Target, an ACT domain-containing protein from Alphaproteobacteria: MALVLISFFAPDRTGLVAAVAGRLFELGANLGDASFAVLGTGAEMSAVCDIPESLTMDDLQAHLAALPDLQDAKLAVTPFSLDPAHGPAGRVTHRVTVAGGDRPGLVARLSEVFGDFDANIVTMNAEHVPGHKGTARYIIRFAVAIPEGRANSCLATIANTAEELSQTVIFE

Starting design, an 84-residue minibinder: GTLREIDEEAAEEILEIYLEGNPEAAAKYERNIVFYIPSASEEARTDEESATATVDLGGYTYERHAERLENGQLRIDATIIRNQ

This is the structural model for those sequences.
Amino acid sequence: MALVLISFFAPDRTGLVAAVAGRLFELGANLGDASFAVLGTGAEMSAVCDIPESLTMDDLQAHLAALPDLQDAKLAVTPFSLDPAHGPAGRVTHRVTVAGGDRPGLVARLSEVFGDFDANIVTMNAEHVPGHKGTARYIIRFAVAIPEGRANSCLATIANTAEELSQTVIFE
Amino acid sequence: GTLREIDEEAAEEILEIYLEGNPEAAAKYERNIVFYIPSASEEARTDEESATATVDLGGYTYERHAERLENGQLRIDATIIRNQ
């Protein structure tokens, strides 16, 4: 068995994940960690897969590229040489939501604060919410692992940074 | 407006954002969260320094304490309880 990283970006359509996961199952591949997200009118997916020794990466790429749902996709299959198991930094301790007007450098400023406190961003997603209550909002959701002794200081600094940027912030 | 009125409008917006992005939170019976509303918000301006309120938002009860901070932010310590 060999570990590979599969990634694609394609026009969004219903059944995209099912088509890809179904083909992987037919080929004897086992999915590990994976993520999928709609971005505008497109969609992206990344997945770690354990594939049989009898299947080359070139064969896998060809099988996936043959799917009608991936006809217009940017698709890559590459070796995965990292540890597939999560370390302690992958355990989420806090969730932080930031909402307000879109500002240049907003994600960068907030991410720098997390970095200053050795907080690991486990997931982040951001989206424009058009037209809600008359004005568009930009919503950023962080799932973070903050070291136990630094959480209060980190979150206080996030709150101060949100004030500077005129953003509402929610901690849980 | 009063701090209670401003807090209720902010709570409705924050609850909408919070629950829309957190289906797991919608399933939980009780959640404790902290909100910080920026000082630049026109709706958050008031002479009141603090207030405590309980608000029924249909499927949820919102018990909270709101407090104006020295930097001008409005901090809300809230418990959101899913109604049975």
């Amino acid at each position: 068995m060999a570990l590979v990283l599969i990634s694609f970006f394609a026009p969004d359509r219903t059944g995209l994940v099912a088509a890809v996961a179904g083909r992987l199952f037919e080929l004897g591949a086992n999915l590990g960690d994976a993520s999928f997200a709609v971005l505008g009118t497109g969609a992206e997916m990344s997945a770690v897969c354990d594939i049989p020794e009898s299947l080359t990466m070139d064969d896998l790429q060809a099988h996936l590229a043959a799917l009608p749902d991936l006809q217009d996709a940017k698709l890559a299959v590459t070796p995965f040489s990292l540890d597939p198991a999560h370390g302690p930094a992958g355990r989420v301790t806090h969730r932080v939501t930031v909402a307000g007007g879109d500002r240049p450098g907003l994600v960068a400023r907030l991410s720098e604060v997390f970095g200053d406190f050795d907080a690991n961003i486990v997931t982040m997603n951001a989206e424009h919410v058009p037209g809600h209550k008359g004005t568009a909002r930009y919503i950023i959701r962080f799932a973070v692992a903050i070291p136990e002794g630094r959480a209060n200081s980190c979150l206080a600094t996030i709150a101060n940074t949100a004030e500077e940027l005129s953003q509402t912030v929610i901690f849980e | 407006g009063t701090l209670r009125e401003i807090d209720e409008e902010a709570a409705e917006e924050i609850l909408e954002i919070y629950l829309e992005g957190n289906p797991e939170a919608a399933a939980k019976y009780e959640r404790n969260i902290v909100f910080y509303i920026p000082s630049a918000s026109e709706e958050a301006r008031t002479d009141e320094e603090s207030a405590t309120a309980t608000v029924d938002l249909g499927g949820y009860t919102y018990e909270r304490h709101a407090e104006r901070l020295e930097n001008g932010q409005l901090r809300i310590d809230a418990t959101i309880i899913r109604n049975q």

The site centres on the target strand running from Thr168 to Glu172. The binder's first strand pairs with it through backbone hydrogen bonds to Val169 and Phe171. The binder's first helix lies over the target's sheet, reaching Ile170, Ile139 and Arg137, while binder Ser39 and Gln73 meet a target helix around Glu163.

All structures and binding effects here come from computation, not measurement. Each step is compared with the reference, the best design up to that point.

## Step 1: Glu43Arg and Arg64Gln

Binder Glu43 sits in a loop and Arg64 in the third strand, neither in steady contact with the target. The pair of replacements is predicted to be advantageous, and both enter the reference.

Arg43 only grazes target Thr168, and Gln64 makes no lasting contact. The binder's first helix engages further: Glu16 forms a salt bridge with target Arg137, Ile17 rests against Ala99, and Glu20 gains a backbone hydrogen bond with Arg141. The benefit may be indirect, and cannot be assigned to either replacement alone.

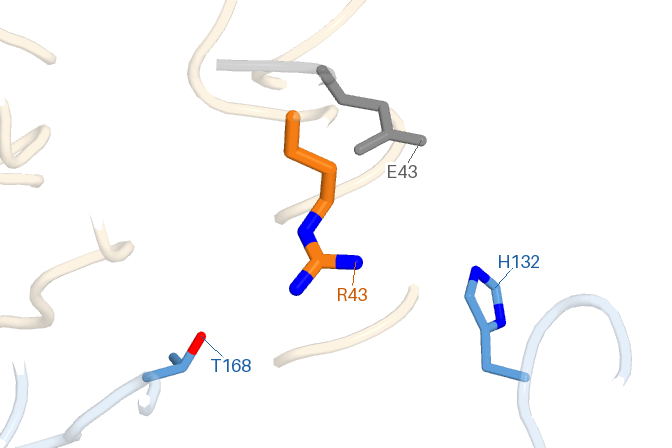
Glu43Arg, with the old side chain in gray, the new one in orange, and target His132 and Thr168 in blue. Throughout, dashed lines are the polar contacts of just the one model drawn; the text goes by what most predictions agree on, which may be fewer bonds.

## Step 2: Tyr36Asn

Tyr36, in the binder's first strand, lies against target Ala159, Val169 and Phe171 and shares a backbone hydrogen bond with Val169. The replacement is predicted to be severely damaging.

No reliable binding pose emerges. The small, polar asparagine probably cannot cover the hydrophobic patch beneath the ring.

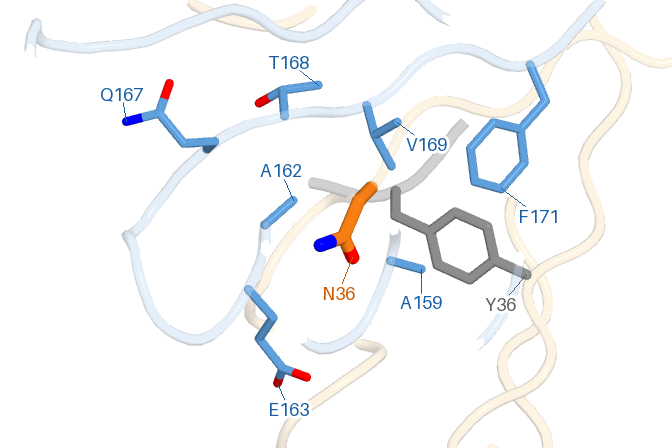
Tyr36Asn, with target residues including Ala159, Val169 and Phe171.

## Step 3: Gln73Lys

From the binder's fourth strand, Gln73 hydrogen-bonds to the backbone of target Ala159 and leans on Glu163. The lysine variant is a far poorer predicted binder.

Its placement on the target is uncertain. A positive charge near Glu163 might look attractive, but the result suggests that the reach and hydrogen-bonding geometry of the glutamine amide matter more.

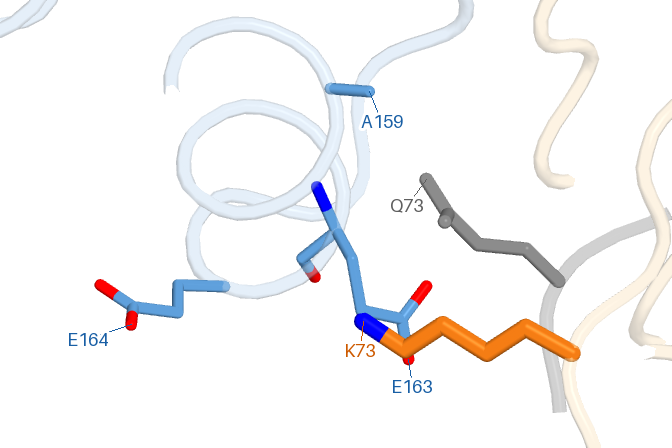
Gln73Lys beside target Ala159, Glu163 and Glu164.

## Step 4: Tyr36Arg

Arginine now replaces the binder tyrosine that covers target Ala159, Val169 and Phe171. This variant underperforms by a wide margin in silico.

It has no well-defined docked position. Since both a short polar residue and a long charged one fail here, the patch likely calls for a broad, largely nonpolar ring.

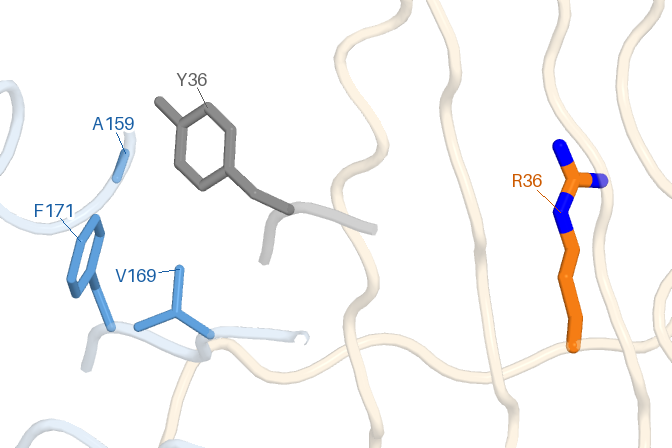
Tyr36Arg with target Ala159, Val169 and Phe171.

## Step 5: Phe35Met

Phe35, in the binder's first strand, rests on target Ile170. Methionine outperforms it in silico and is carried forward.

Met35 keeps the Ile170 contact and also reaches target Thr168. A flexible, unbranched hydrophobic chain may fit around these two β-branched residues better than a rigid ring does.

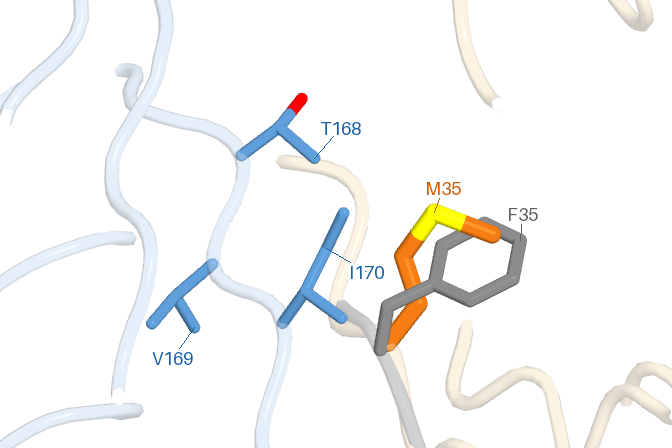
Phe35Met with target Thr168, Val169 and Ile170.

## Step 6: Met35Trp and Asn71Tyr

Binder Met35 contacts target Thr168 and Ile170, while Asn71, in a binder loop, just brushes Asn160 and Glu163. Together the replacements are predicted to be highly damaging.

The complex is too uncertain for new contacts to be read. Both replacements add bulk and could crowd the interface, but this step does not separate their effects.

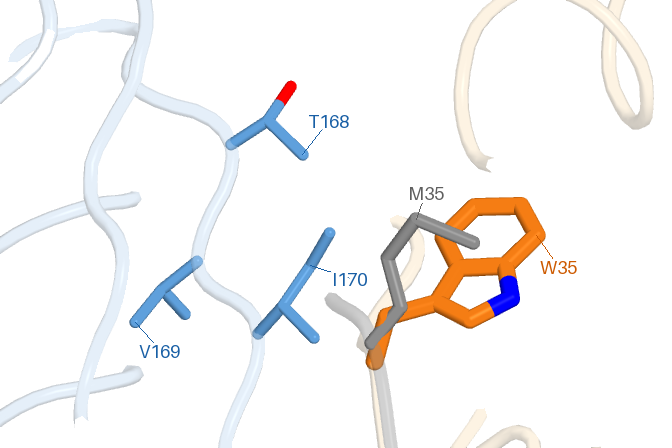
Met35Trp alongside target Thr168, Val169 and Ile170.

## Step 7: Gly1Arg and Glu13Asp

Gly1, at the binder's N-terminus, has no steady partner on the target. Glu13, in the first helix, lies against target Arg137 and forms a salt bridge with it. The double variant is a much poorer predicted binder.

It cannot be placed with confidence. Aspartate keeps the charge but is one methylene shorter, which may strain the salt bridge. An effect of Arg1 cannot be excluded.

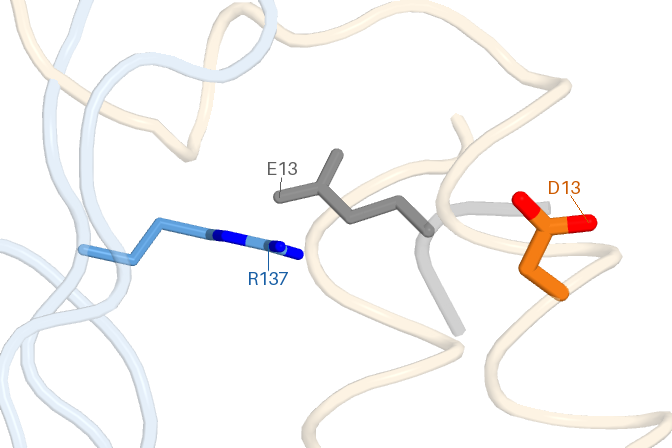
Glu13Asp with target Arg137.

## Step 8: Glu24Asp

Glu24, in the binder's second helix, makes only glancing contact with target Arg95. The replacement is predicted to be tolerated, with essentially no change, and the reference keeps glutamate.

Asp24 has no steady target contact. The light touch on Arg95 apparently contributes little in this design.

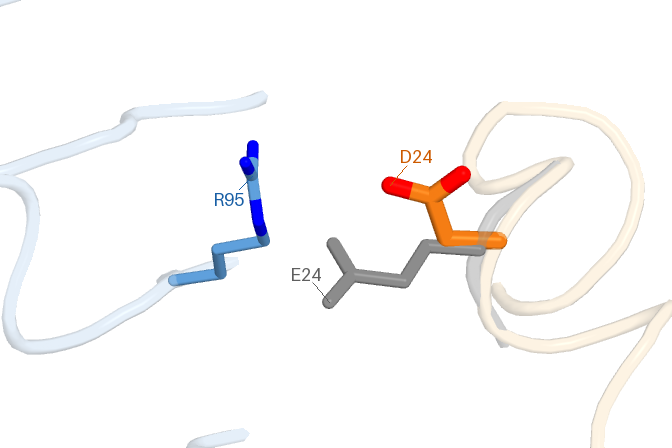
Glu24Asp with target Arg95.

## Step 9: Asp77Pro

Asp77 lies in the binder's fourth strand and does not steadily engage the target. In silico, the proline variant underperforms heavily.

No dependable pose is found. Proline lacks a backbone amide hydrogen and restricts backbone angles, so it plausibly disrupts the sheet that supports the binding residues.

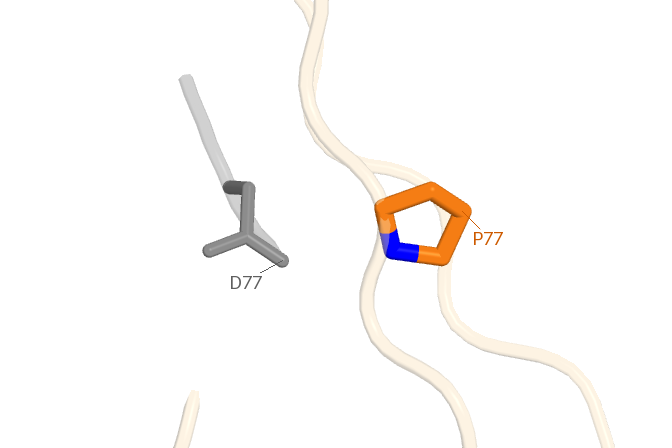
Asp77Pro, with no target residue near enough to be drawn.

## Step 10: Val34Met

Val34, in the binder's first strand, pairs with target Phe171 through a backbone hydrogen bond. Methionine here is predicted to be strongly damaging.

The binding mode becomes uncertain. Valine favors strands, and losing it might loosen the pairing, but a backbone contact says little about which side chain fits.

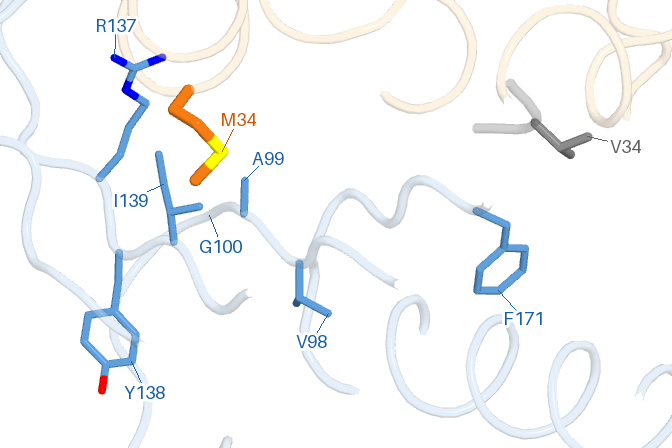
Val34Met, with target residues including Ala99, Ile139 and Phe171.

## Step 11: Val34Glu

The same binder valine, bonded through its backbone to target Phe171, becomes glutamate. The result is a far poorer predicted binder.

Again there is no trustworthy pose. Negative charge may be unwelcome near target Glu172, although that would not account for the methionine result.

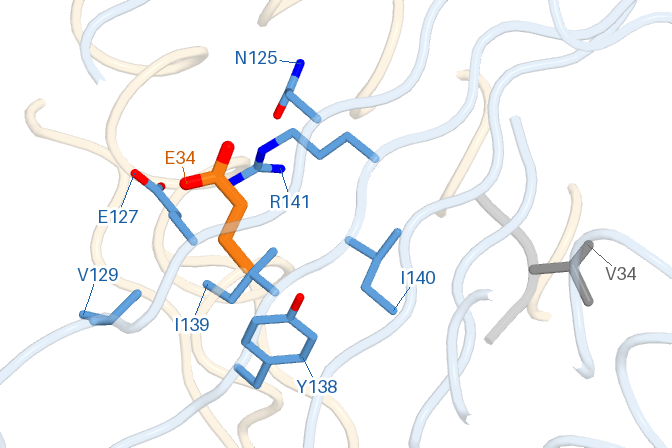
Val34Glu, with target residues including Glu127, Ile139 and Arg141.

## Step 12: Asp7Ile

Asp7 sits in the binder's first helix without a steady target contact. The replacement is predicted to be advantageous and joins the reference.

Ile7 has no steady contact either, but binder Ile17, further along the helix, now also meets target Ile170. Isoleucine may subtly stabilize or reposition the helix.

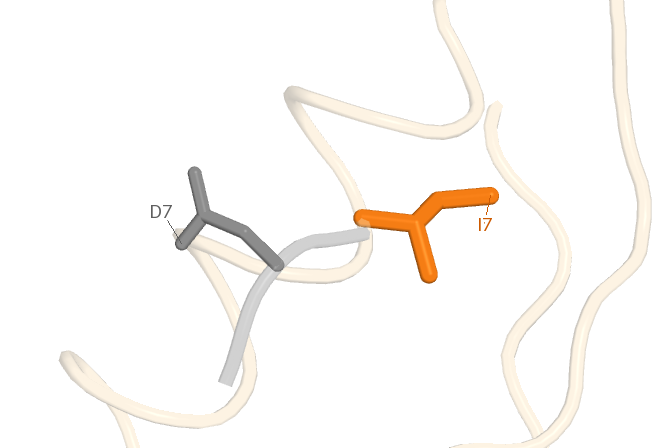
Asp7Ile, with no target residue close enough to appear.

## Step 13: Val34Arg

Arginine replaces binder Val34, the backbone partner of target Phe171. The variant outperforms the reference in silico and takes its place.

Arg34 keeps the backbone hydrogen bond, and binder Glu13 gains a hydrogen bond to target Thr168. A β-branched residue is therefore not required at position 34. Positive charge might suit the target's acidic end, but no salt bridge from Arg34 appears, and the contacts do not explain why arginine and methionine differ so much. Methionine and glutamate were also tried without Ile7.

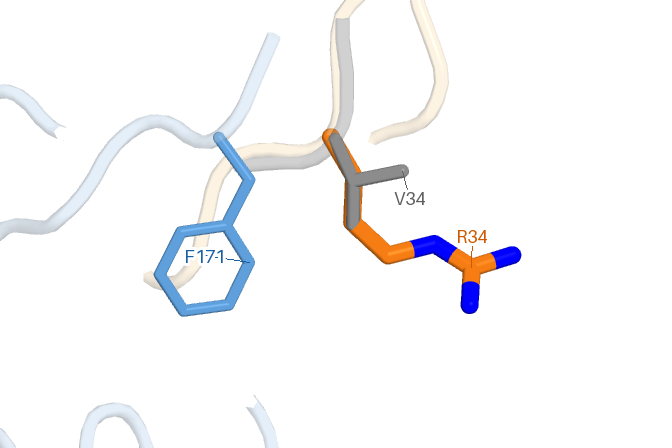
Val34Arg with target Phe171.

## Step 14: Ser39His and Gln73Asn

Ser39, in a binder loop, hydrogen-bonds to target Glu163 through both backbone and side chain. Binder Gln73 bonds to the backbone of target Ala159 and rests against Glu163. The double variant is a poorer predicted binder and is not kept.

His39 bonds to target Ser166 instead of Glu163. Asn73 still touches Glu163 but loses the Ala159 bond, probably because it is shorter. Either loss, or both, could explain the decline.

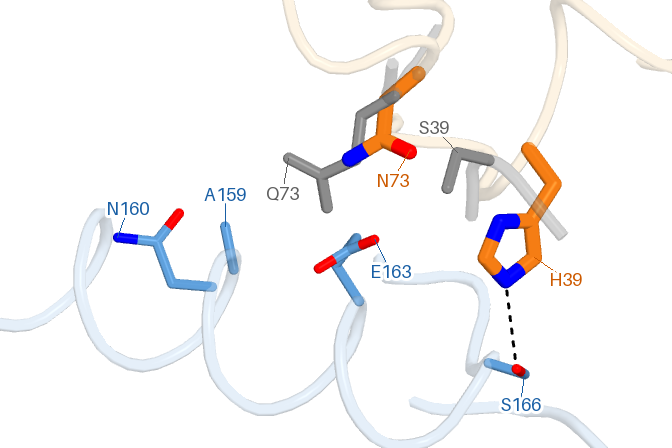
Ser39His and Gln73Asn with target Ala159, Asn160, Glu163 and Ser166.

## Step 15: Met35Trp

Binder Met35, lying across target Thr168 and Ile170, becomes tryptophan, this time with no accompanying replacement. The change is predicted to be severely damaging, and methionine stays.

Trp35 touches the same target residues, but binder Glu13 loses its hydrogen bond to Thr168. The bulky indole may disturb the seating of the neighboring helix. Tryptophan alone could thus account for step 6, though Asn71Tyr is never tested separately.

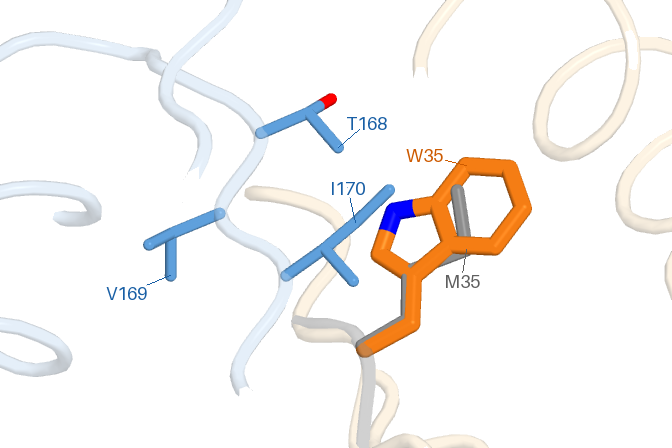
Met35Trp with target Thr168, Val169 and Ile170.

## The resulting design

The best design is the reference from step 13: GTLREIIEEAAEEILEIYLEGNPEAAAKYERNIRMYIPSASERARTDEESATATVDLGGYTYEQHAERLENGQLRIDATIIRNQ

It carries Asp7Ile, Val34Arg, Phe35Met, Glu43Arg and Arg64Gln, and is a far better predicted binder than the starting design, with a confidently modelled interface.

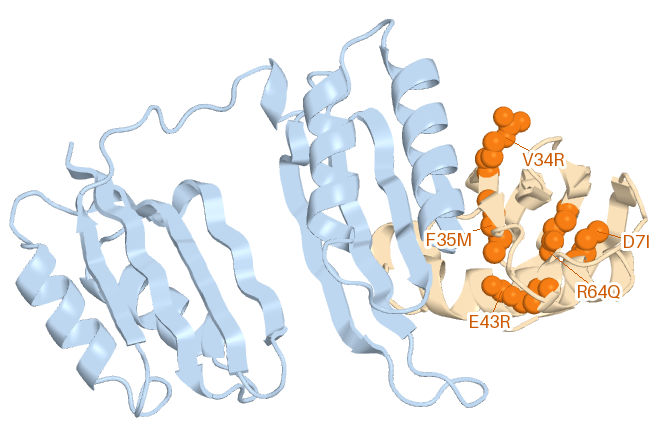
The whole final complex, with the target in pale blue, the binder in pale orange, and side chains that differ from the start as orange spheres.

## What this target wants

The predictions favor a binder strand whose backbone, at positions 34 and 36, pairs with target Phe171 and Val169. Along that strand they prefer arginine at 34, for unclear reasons, flexible methionine at 35 over target Thr168 and Ile170, and aromatic tyrosine at 36 over Ala159, Val169 and Phe171. Binder Ile17, Tyr18 and Ile33 complete the hydrophobic cover of target Ile170, though none is varied here.

Around this core, the predictions favor polar side chains of suitable reach: binder Glu13 for target Thr168, Ser39 for Glu163, and Gln73 for the Ala159 backbone. Of these, only Gln73 is replaced on its own. The final model also has salt bridges from binder Glu12, Glu24 and Arg31 to target Lys133, Arg95 and Glu172, respectively.

The predictions argue against methionine or glutamate at binder position 34, tryptophan at 35, asparagine or arginine at 36, lysine at 73, and proline at 77 in the supporting sheet.